# Side-chain replacements in a minibinder against ribosomal protein uS8

The target is small ribosomal subunit protein uS8 from a candidate division Zixibacteria bacterium.

Target sequence: MTDPIADLLTRLRNAYKAHKVAVDVPASGIKREIVRILQEKKYVKDHTELPDHKQGLLRVYLLYSAGDVPVLKGIQRVSRPGLRRYLDAEAVRQSTFNQRGMTVVSTSSGVMSNFDAAQRGVGGEVLLRCW

Starting minibinder: SIEEQFEKQMREAFEDFMEELREILKEGGSLEDMLNALSNFMFLASGIMIMFMKAKKKEAEAQQ

The two are predicted to dock like this:
């Protein structure tokens, strides 16, 4: 597995396509932070961590609106190993004005949404976007 | 150079956007999908432009 963030995103997309209640992914620090932001911003319902014989599992409970429609319409990797996407604090703040959906930014102060990064005056690597 | 880095970042952002549009069209995607792709490109492009203009301003000030 060469891109664990991309793996998380693919598992989320597949689980929503199959209309699952939840999806399990191998846990890691960065995946926990991403899922925390998704839950906080109401793109997923909830999450919990389950022990296994390895690094643990992160169970993500999916969120659906009326008529069983996924709340998360899409999710996509932005920065990738072959093409890193960095924006400084000013660029994040000024670019956020017209953002549809959300991006997740890895900053020196932690992983947060582009809206939170703009408010805190920090920049970083743009990991993914969702809508 | 600053100009070369700007052009590279913008070109790659635009090509990623075009590839996303092609995938949306091949899979019968919606207008909402296209508008979301455009929104992502606009976020990245504007960020790259802001950083470029900031770097050019610093370069001009250092030469004066």
């Amino acid at each position: 597995m060469t891109d664990p963030i991309a793996d998380l995103l693919t598992r989320l997309r597949n689980a929503y396509k199959a209309h699952k209640v939840a999806v399990d992914v191998p846990a890691s620090g960065i995946k926990r932070e991403i899922v925390r932001i998704l839950q906080e911003k109401k793109y997923v319902k909830d999450h919990t961590e389950l022990p296994d014989h390895k690094q643990g599992l992160l169970r993500v409970y999916l969120l659906y609106s009326a008529g069983d429609v996924p709340v998360l319409k899409g999710i996509q990797r932005v920065s990738r190993p072959g093409l890193r996407r960095y924006l400084d604090a000013e660029a994040v703040r000024q670019s956020t004005f017209n953002q549809r959906g959300m991006t997740v930014v890895s900053t020196s102060s932690g992983v947060m949404s582009n809206f939170d990064a703009a408010q805190r005056g920090v920049g970083g690597e743009v990991l993914l976007r969702c809508w | 150079s600053i100009e070369e880095q700007f052009e590279k970042q913008m070109r790659e952002a635009f090509e990623d956007f075009m590839e996303e549009l092609r995938e949306i069209l091949k899979e019968g995607g919606s207008l909402e999908d296209m508008l979301n792709a455009l929104s992502n490109f606009m976020f990245l492009a504007s960020g790259i432009m802001i950083m470029f203009m900031k770097a050019k301003k610093k370069e001009a000030e250092a030469q004066q």

All structures and outcomes described here come from computation, and none is an experimental measurement.

## The two helices and the surface around Arg85

Round 1 makes three replacements in the binder's second helix: serine 39 to methionine, asparagine 40 to threonine and leucine 44 to tyrosine. The original residues have no assignable contacts, because the starting design cannot be reliably placed on the target. The variant is predicted to bind more tightly and becomes the best design so far. Met39 lies against target Arg100, Thr40 hydrogen bonds to Gln76 and Arg129, and Tyr44 rests on Arg85 and Leu87. This mix of polar and nonpolar contacts probably settles the helix, although the individual contributions cannot be separated.

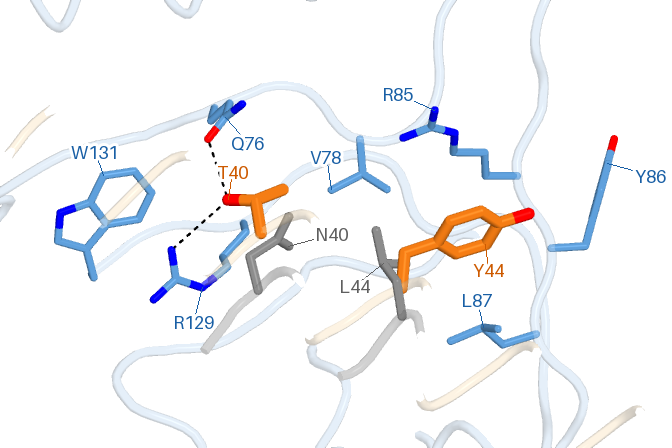
Asparagine 40 to threonine and leucine 44 to tyrosine near target Gln76, Arg85, Leu87 and Arg129, with old side chains gray, new ones orange and target residues blue. Each close-up shows one of several predicted models, with close polar atoms joined by dashes; only those that persist from model to model count as bonds in the text.

Round 2 changes aspartate 16 to tyrosine and glycine 47 to tryptophan. In the first helix, Asp16 forms salt bridges with target Arg80 and Arg85, while Gly47 only grazes Leu87 and Ala91. The pair is predicted to destabilize the complex severely and is discarded. No reliable binding arrangement remains. Loss of the charge pairing or crowding by the large tryptophan ring could each be responsible.

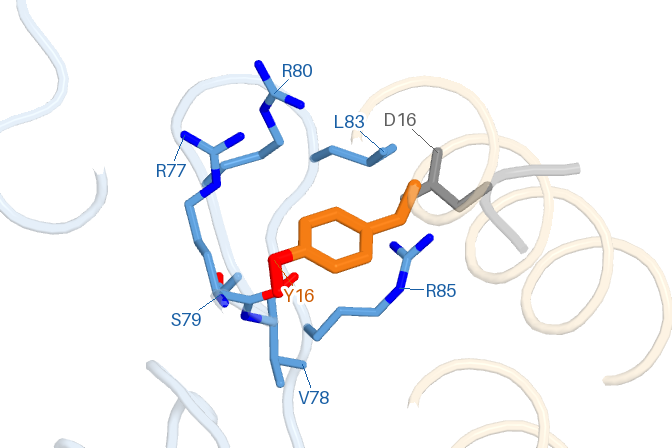
Aspartate 16 to tyrosine beside target Arg80, Leu83 and Arg85.

In round 3, alanine 13, which just reaches target Arg85, is changed to aspartate. Predicted binding is much weaker, so alanine stays. The model no longer docks the binder with confidence. An acid near an arginine might seem favorable, and the contacts do not explain the result; one possibility is repulsion from the binder's own Glu12 and Asp16.

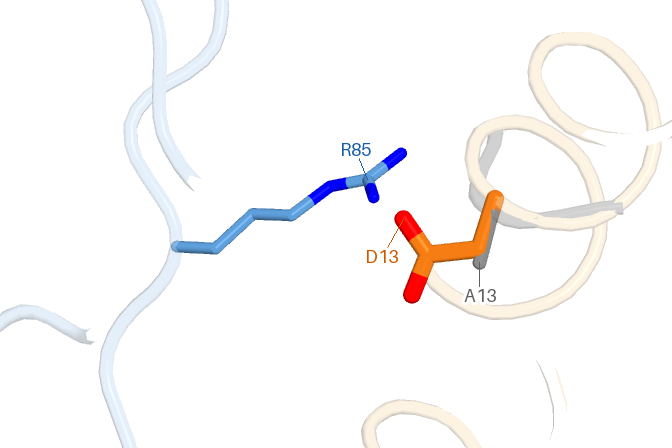
Alanine 13 to aspartate beside target Arg85, with the variant overlaid on the earlier design's pose.

Round 4 changes serine 46, which has no consistent contact with the target, to threonine. This design is predicted to bind far more tightly and is carried forward. Thr46 packs against target Ser95. Elsewhere, binder Phe43 gains a backbone hydrogen bond with Ser95, Asn36 gains a hydrogen bond to Arg129, and Glu20 meets Gln76. The added methyl group probably fills a small gap and helps seat the whole binder.

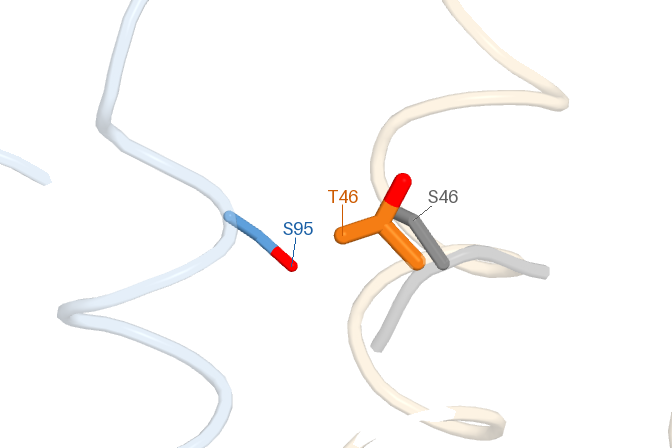
Serine 46 to threonine beside target Ser95.

Round 5 combines glutamate 20 to arginine with tyrosine 44 to phenylalanine. Glu20 lies against target Gln76, and Tyr44 against Arg85 and Leu87. The variant is predicted to bind much more weakly, and neither replacement is kept. Its position on the target becomes uncertain. A new positive charge may be unwelcome on this arginine-rich surface, or the tyrosine hydroxyl may matter; the round cannot distinguish the two.

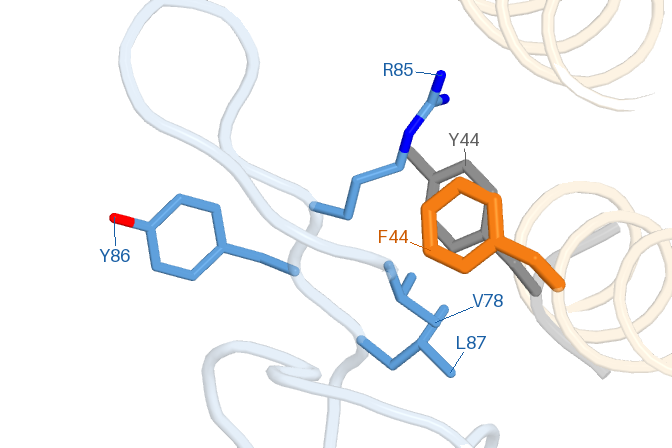
Tyrosine 44 to phenylalanine near target Val78, Arg85, Tyr86 and Leu87.

## The second helix along the target's Ser95 helix

Round 6 changes phenylalanine 43 to tyrosine. The phenylalanine sits among target Leu87, Ser95, Gln99, Thr103, Asn114 and Val126. The replacement is predicted to destabilize the complex, and Phe43 is retained. The tyrosine hydrogen bonds to Thr103 but no longer packs on Leu87 or Asn114, and binder Met39 leaves Arg100. The hydroxyl seems to shift the ring within a closely fitting pocket, costing more than its hydrogen bond returns.

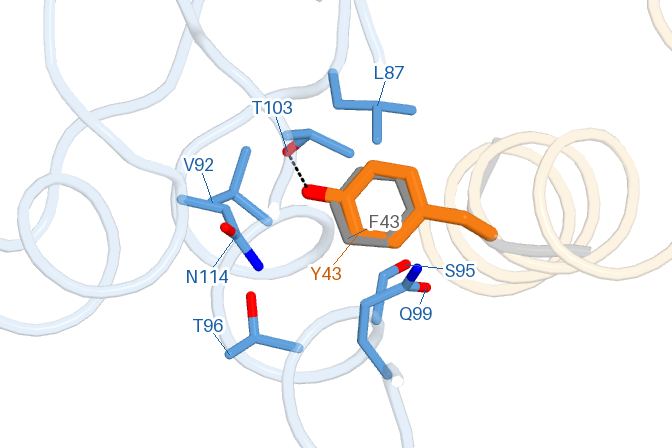
Phenylalanine 43 to tyrosine among target Leu87, Ser95, Gln99, Thr103 and Asn114.

Round 7 changes lysine 54, which forms salt bridges with target Asp88 and Glu90, to serine. The design is predicted to bind far more weakly and is set aside. Ser54 manages a hydrogen bond to Glu90, but the salt bridges disappear, as do the distant packing of binder Glu20 and Met39 and a hydrogen bond from Asn36 to Arg129. A long, positive side chain probably anchors this end of the helix to the acidic patch.

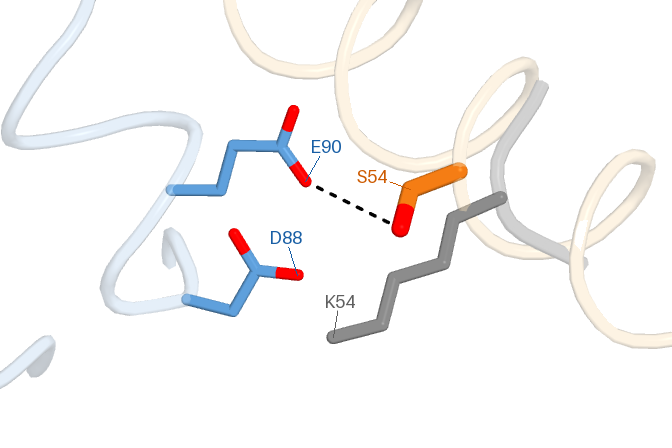
Lysine 54 to serine beside target Asp88 and Glu90.

Round 8 pairs alanine 13 to isoleucine with asparagine 36 to glutamine. Ala13 brushes target Arg85, while Asn36 hydrogen bonds to Arg129 and Trp131 and packs on the latter. Binding is predicted to weaken, leaving the best design so far unchanged. Ile13 packs on Arg85, and Gln36 keeps its bonds to Arg129 but not the one to Trp131. Binder Tyr44 gains a hydrogen bond to the Tyr86 backbone, whereas Glu12 loses its backbone bond with Arg85 and Phe43 parts from Leu87. Either larger side chain could be nudging the binder out of position.

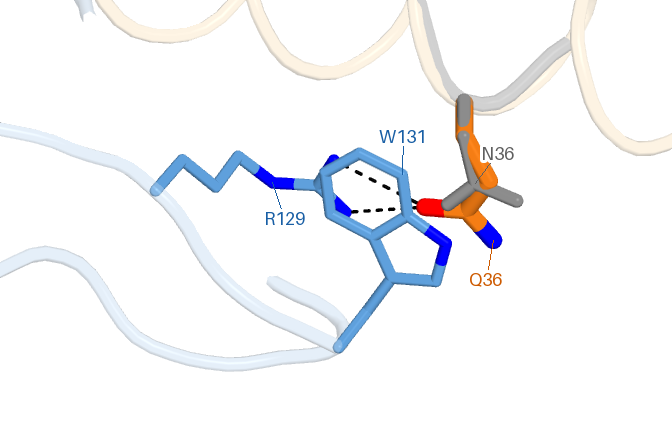
Asparagine 36 to glutamine beside target Arg129 and Trp131.

In round 9 the replacement is glycine 47 to alanine, at a position that makes a backbone hydrogen bond with target Ser95. It is predicted to destabilize the complex greatly, so glycine remains. The binder has no dependable placement. Although alanine usually favors a helix, the two proteins apparently approach too closely here to admit even a methyl group, which would also fit the tryptophan result in round 2.

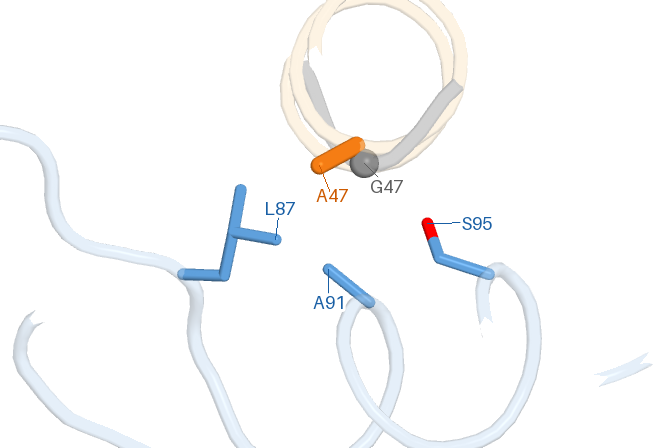
Glycine 47 to alanine near target Leu87, Ala91 and Ser95, with the variant overlaid on the earlier design's pose.

Round 10 changes glutamate 20 to tyrosine and threonine 46 to glutamate. The existing residues pack on target Gln76 and Ser95, respectively. The resulting design is predicted to bind much more weakly and is dropped. Tyr20 still meets Gln76 and adds a hydrogen bond to the Arg77 backbone, but Glu46 only skims Gln94. Hydrogen bonds from binder Glu12 to Arg85, Asn36 to Arg129 and Phe43 to Ser95 are lost. This reverses several gains of round 4, suggesting a role for Thr46, though Tyr20 may share the responsibility.

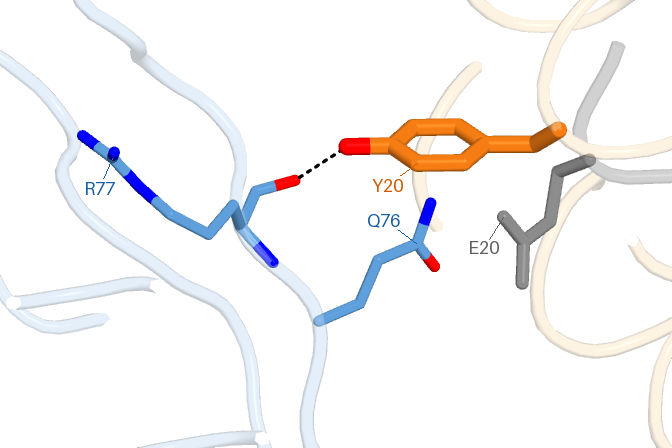
Glutamate 20 to tyrosine beside target Gln76 and Arg77.

## The strands bearing Gln76, Arg85 and Arg129

Round 11 changes asparagine 36, the hydrogen-bonding partner of target Arg129 and Trp131, to tryptophan. Much weaker binding is predicted, and the asparagine is kept. The new ring packs on Arg100 and Trp131 without making those bonds. Binder Thr40 also loses its hydrogen bond to Arg129, and Phe43 loses Leu87 and Asn114. The bulky ring probably displaces the helix from a site better suited to a compact polar group.

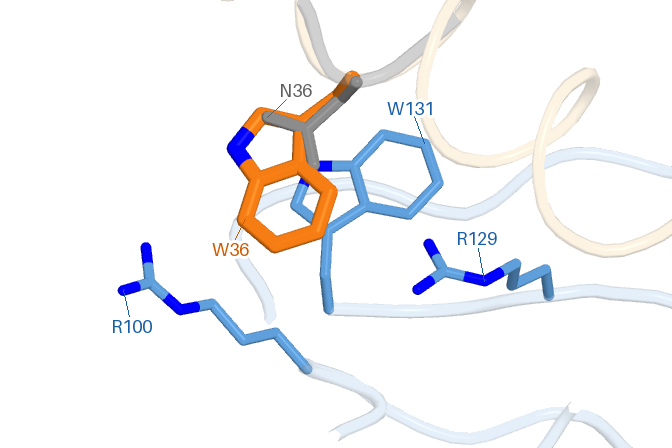
Asparagine 36 to tryptophan near target Arg100, Arg129 and Trp131.

Round 12 introduces alanine 13 to glutamine, threonine 40 to tyrosine and isoleucine 50 to arginine. Ala13 lightly touches target Arg85, Thr40 hydrogen bonds to Gln76 and Arg129, and Ile50 packs on Glu90, Ala91 and Gln94. Together they are predicted to destabilize the complex strongly, and none is adopted. The model finds no convincing bound position. All three add size, and crowding between Gln76 and Arg129 is one plausible cause.

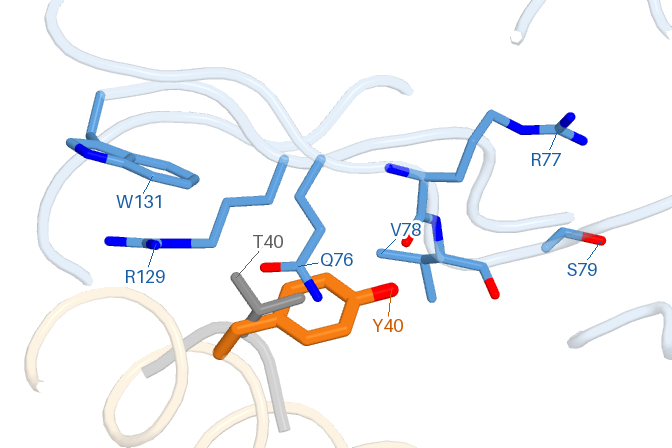
Threonine 40 to tyrosine near target Gln76, Val78, Arg129 and Trp131, with the variant overlaid on the earlier design's pose.

Round 13 combines alanine 13 to glutamine, asparagine 36 to aspartate and tyrosine 44 to isoleucine. Beforehand, Ala13 grazes target Arg85, Asn36 bonds to Arg129 and Trp131, and Tyr44 covers Arg85 and Leu87. This variant is predicted to bind far more weakly and is not taken further. Gln13 hydrogen bonds to Arg85, binder Asp36 and Glu32 form salt bridges with Arg100, and Ile44 packs on Val78 and Arg85. However, Asp16 loses its salt bridge with Arg85, Glu12 loses its backbone bond there, and neither position 43 nor 44 packs on Leu87. The new polar contacts apparently fail to compensate.

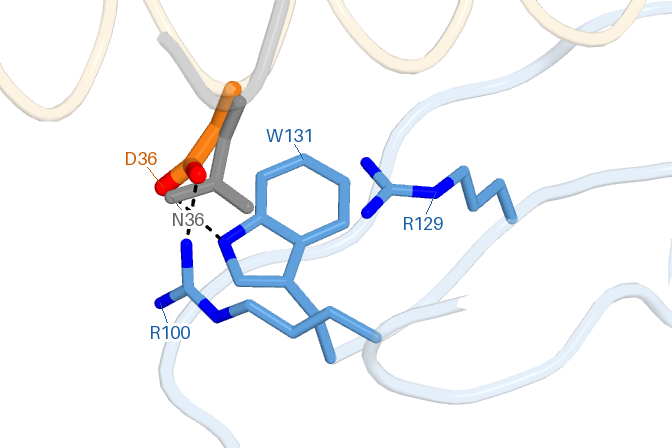
Asparagine 36 to aspartate near target Arg100, Arg129 and Trp131.

Round 14 changes only tyrosine 44 to aspartate, at the contact with target Arg85 and Leu87. The complex is predicted to be greatly destabilized, so Tyr44 stays. The binder can no longer be placed reliably. Despite the nearby arginine, this site probably needs a broad packing surface, which a short, charged side chain cannot offer to Leu87.

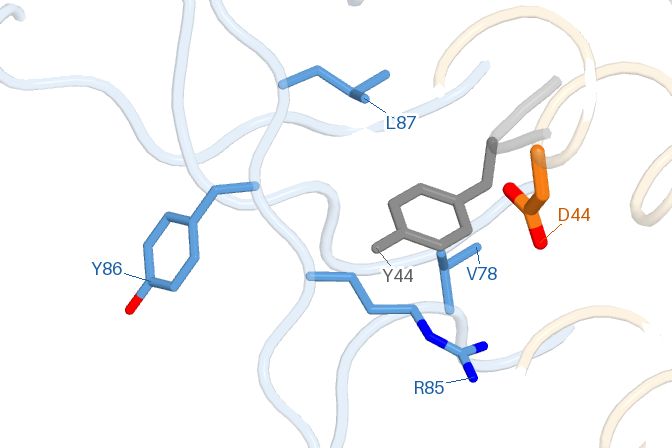
Tyrosine 44 to aspartate near target Val78, Arg85 and Leu87, with the variant overlaid on the earlier design's pose.

## The patches around Ala91, Leu83 and Arg80

Round 15 changes isoleucine 50, which lies against target Glu90, Ala91 and Gln94, to valine. The variant is predicted to bind more tightly and becomes the best design so far. Val50 touches the same residues, so the contacts offer no clear explanation. The smaller side chain may simply fit more easily against the target helix.

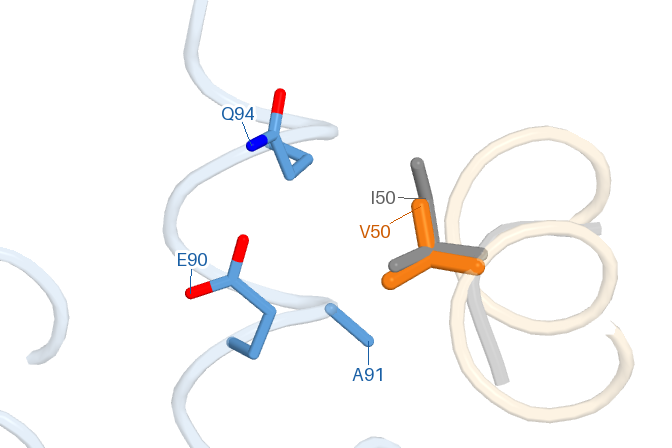
Isoleucine 50 to valine beside target Glu90, Ala91 and Gln94.

Round 16 changes glutamate 12 to aspartate and methionine 42 to glutamine. Glu12 packs on target Leu83 and makes a backbone hydrogen bond with Arg85, whereas Met42 has no persistent partner on the target. The pair is predicted to stabilize the complex, and both are carried forward. Asp12 keeps the same contacts, and Gln42 likewise finds no steady partner. Binder Met39 trades packing on Arg129 for a backbone hydrogen bond with Gln99. A small adjustment in seating may account for the gain, which cannot be assigned to either replacement.

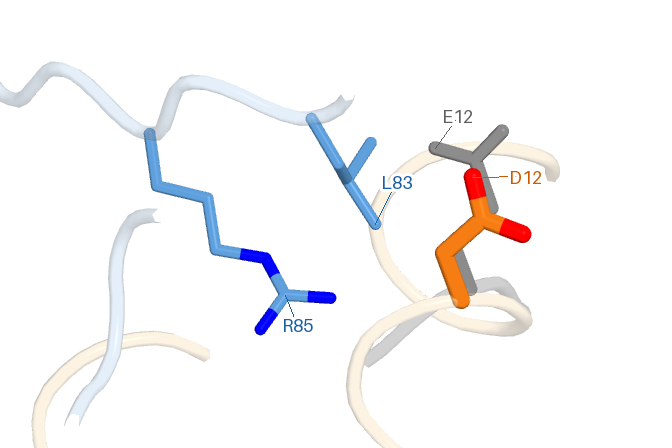
Glutamate 12 to aspartate beside target Leu83 and Arg85.

Round 17 changes aspartate 16 to serine, alanine 37 to tyrosine and methionine 39 to histidine. Asp16 pairs with target Arg80 and Arg85, Ala37 just reaches Gln76, and Met39 makes its backbone bond with Gln99. Weaker binding is predicted, and the replacements are not kept. Ser16 hydrogen bonds to Arg85, Tyr37 packs on Gln76 and Trp131, and His39 packs on Arg100. Binder Glu20 leaves Gln76, and Asn36 loses a hydrogen bond to Arg129. These losses, with those of the salt bridges, probably outweigh the added packing.

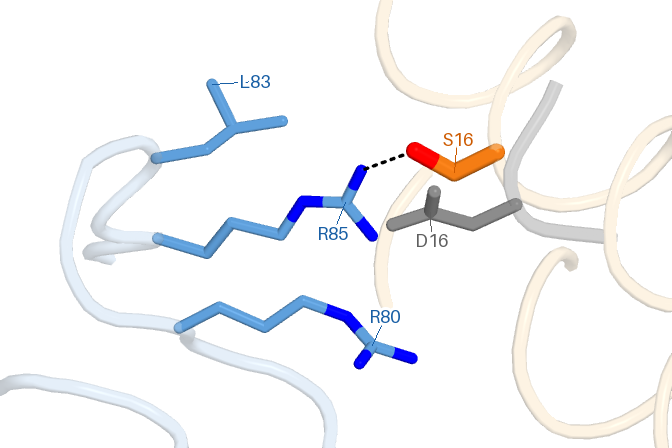
Aspartate 16 to serine near target Arg80, Leu83 and Arg85.

## The resulting complex

The best design overall comes from round 16 and carries Asp12, Met39, Thr40, Gln42, Tyr44, Thr46 and Val50. It is predicted to bind far more tightly than the starting design, with a confidently modelled interface.

Final sequence: SIEEQFEKQMRDAFEDFMEELREILKEGGSLEDMLNALMTFQFYATGIMVMFMKAKKKEAEAQQ

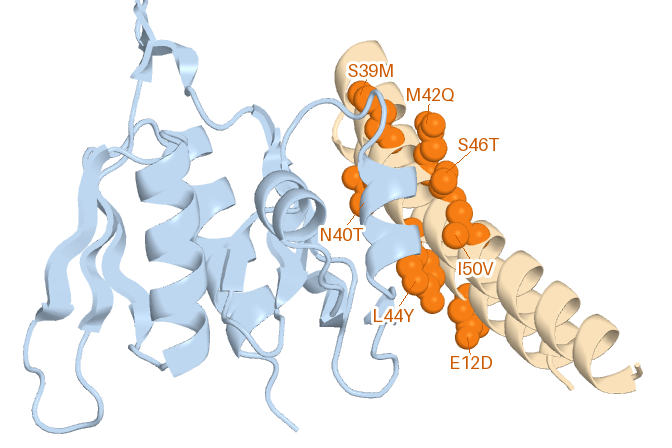
The whole final complex, with the target pale blue, the binder pale orange and side chains that differ from the start shown as orange spheres.

## What the target favors

The predictions favor a binder whose second helix fits closely against the target. At its center, Phe43 fills the pocket lined by target Leu87, Thr103 and Val126, and Tyr44 spreads over Val78, Arg85 and Leu87. Small residues suit the neighboring target helix: threonine at 46, glycine at 47 and valine at 50, with binder Met51 packing alongside on Leu87, Asp88 and Ala91. Compact polar residues, Asn36 and Thr40, suit the region of target Gln76, Arg129 and Trp131.

Around this core, the predictions favor complementary charges. Binder Asp16 pairs with Arg80 and Arg85, Glu27 with Lys17, and Lys54 with Asp88, although only Lys54 is tested alone among these.

The models disfavor a side chain at 47, a hydroxyl on the ring at 43, aspartate at 13 or 44, tryptophan at 36 and serine at 54. Added bulk at 13 or 40 also looks unpromising, but is seen only in combined replacements. Across these predictions, a new hydrogen bond or salt bridge is generally a poor exchange when it disturbs the existing fit.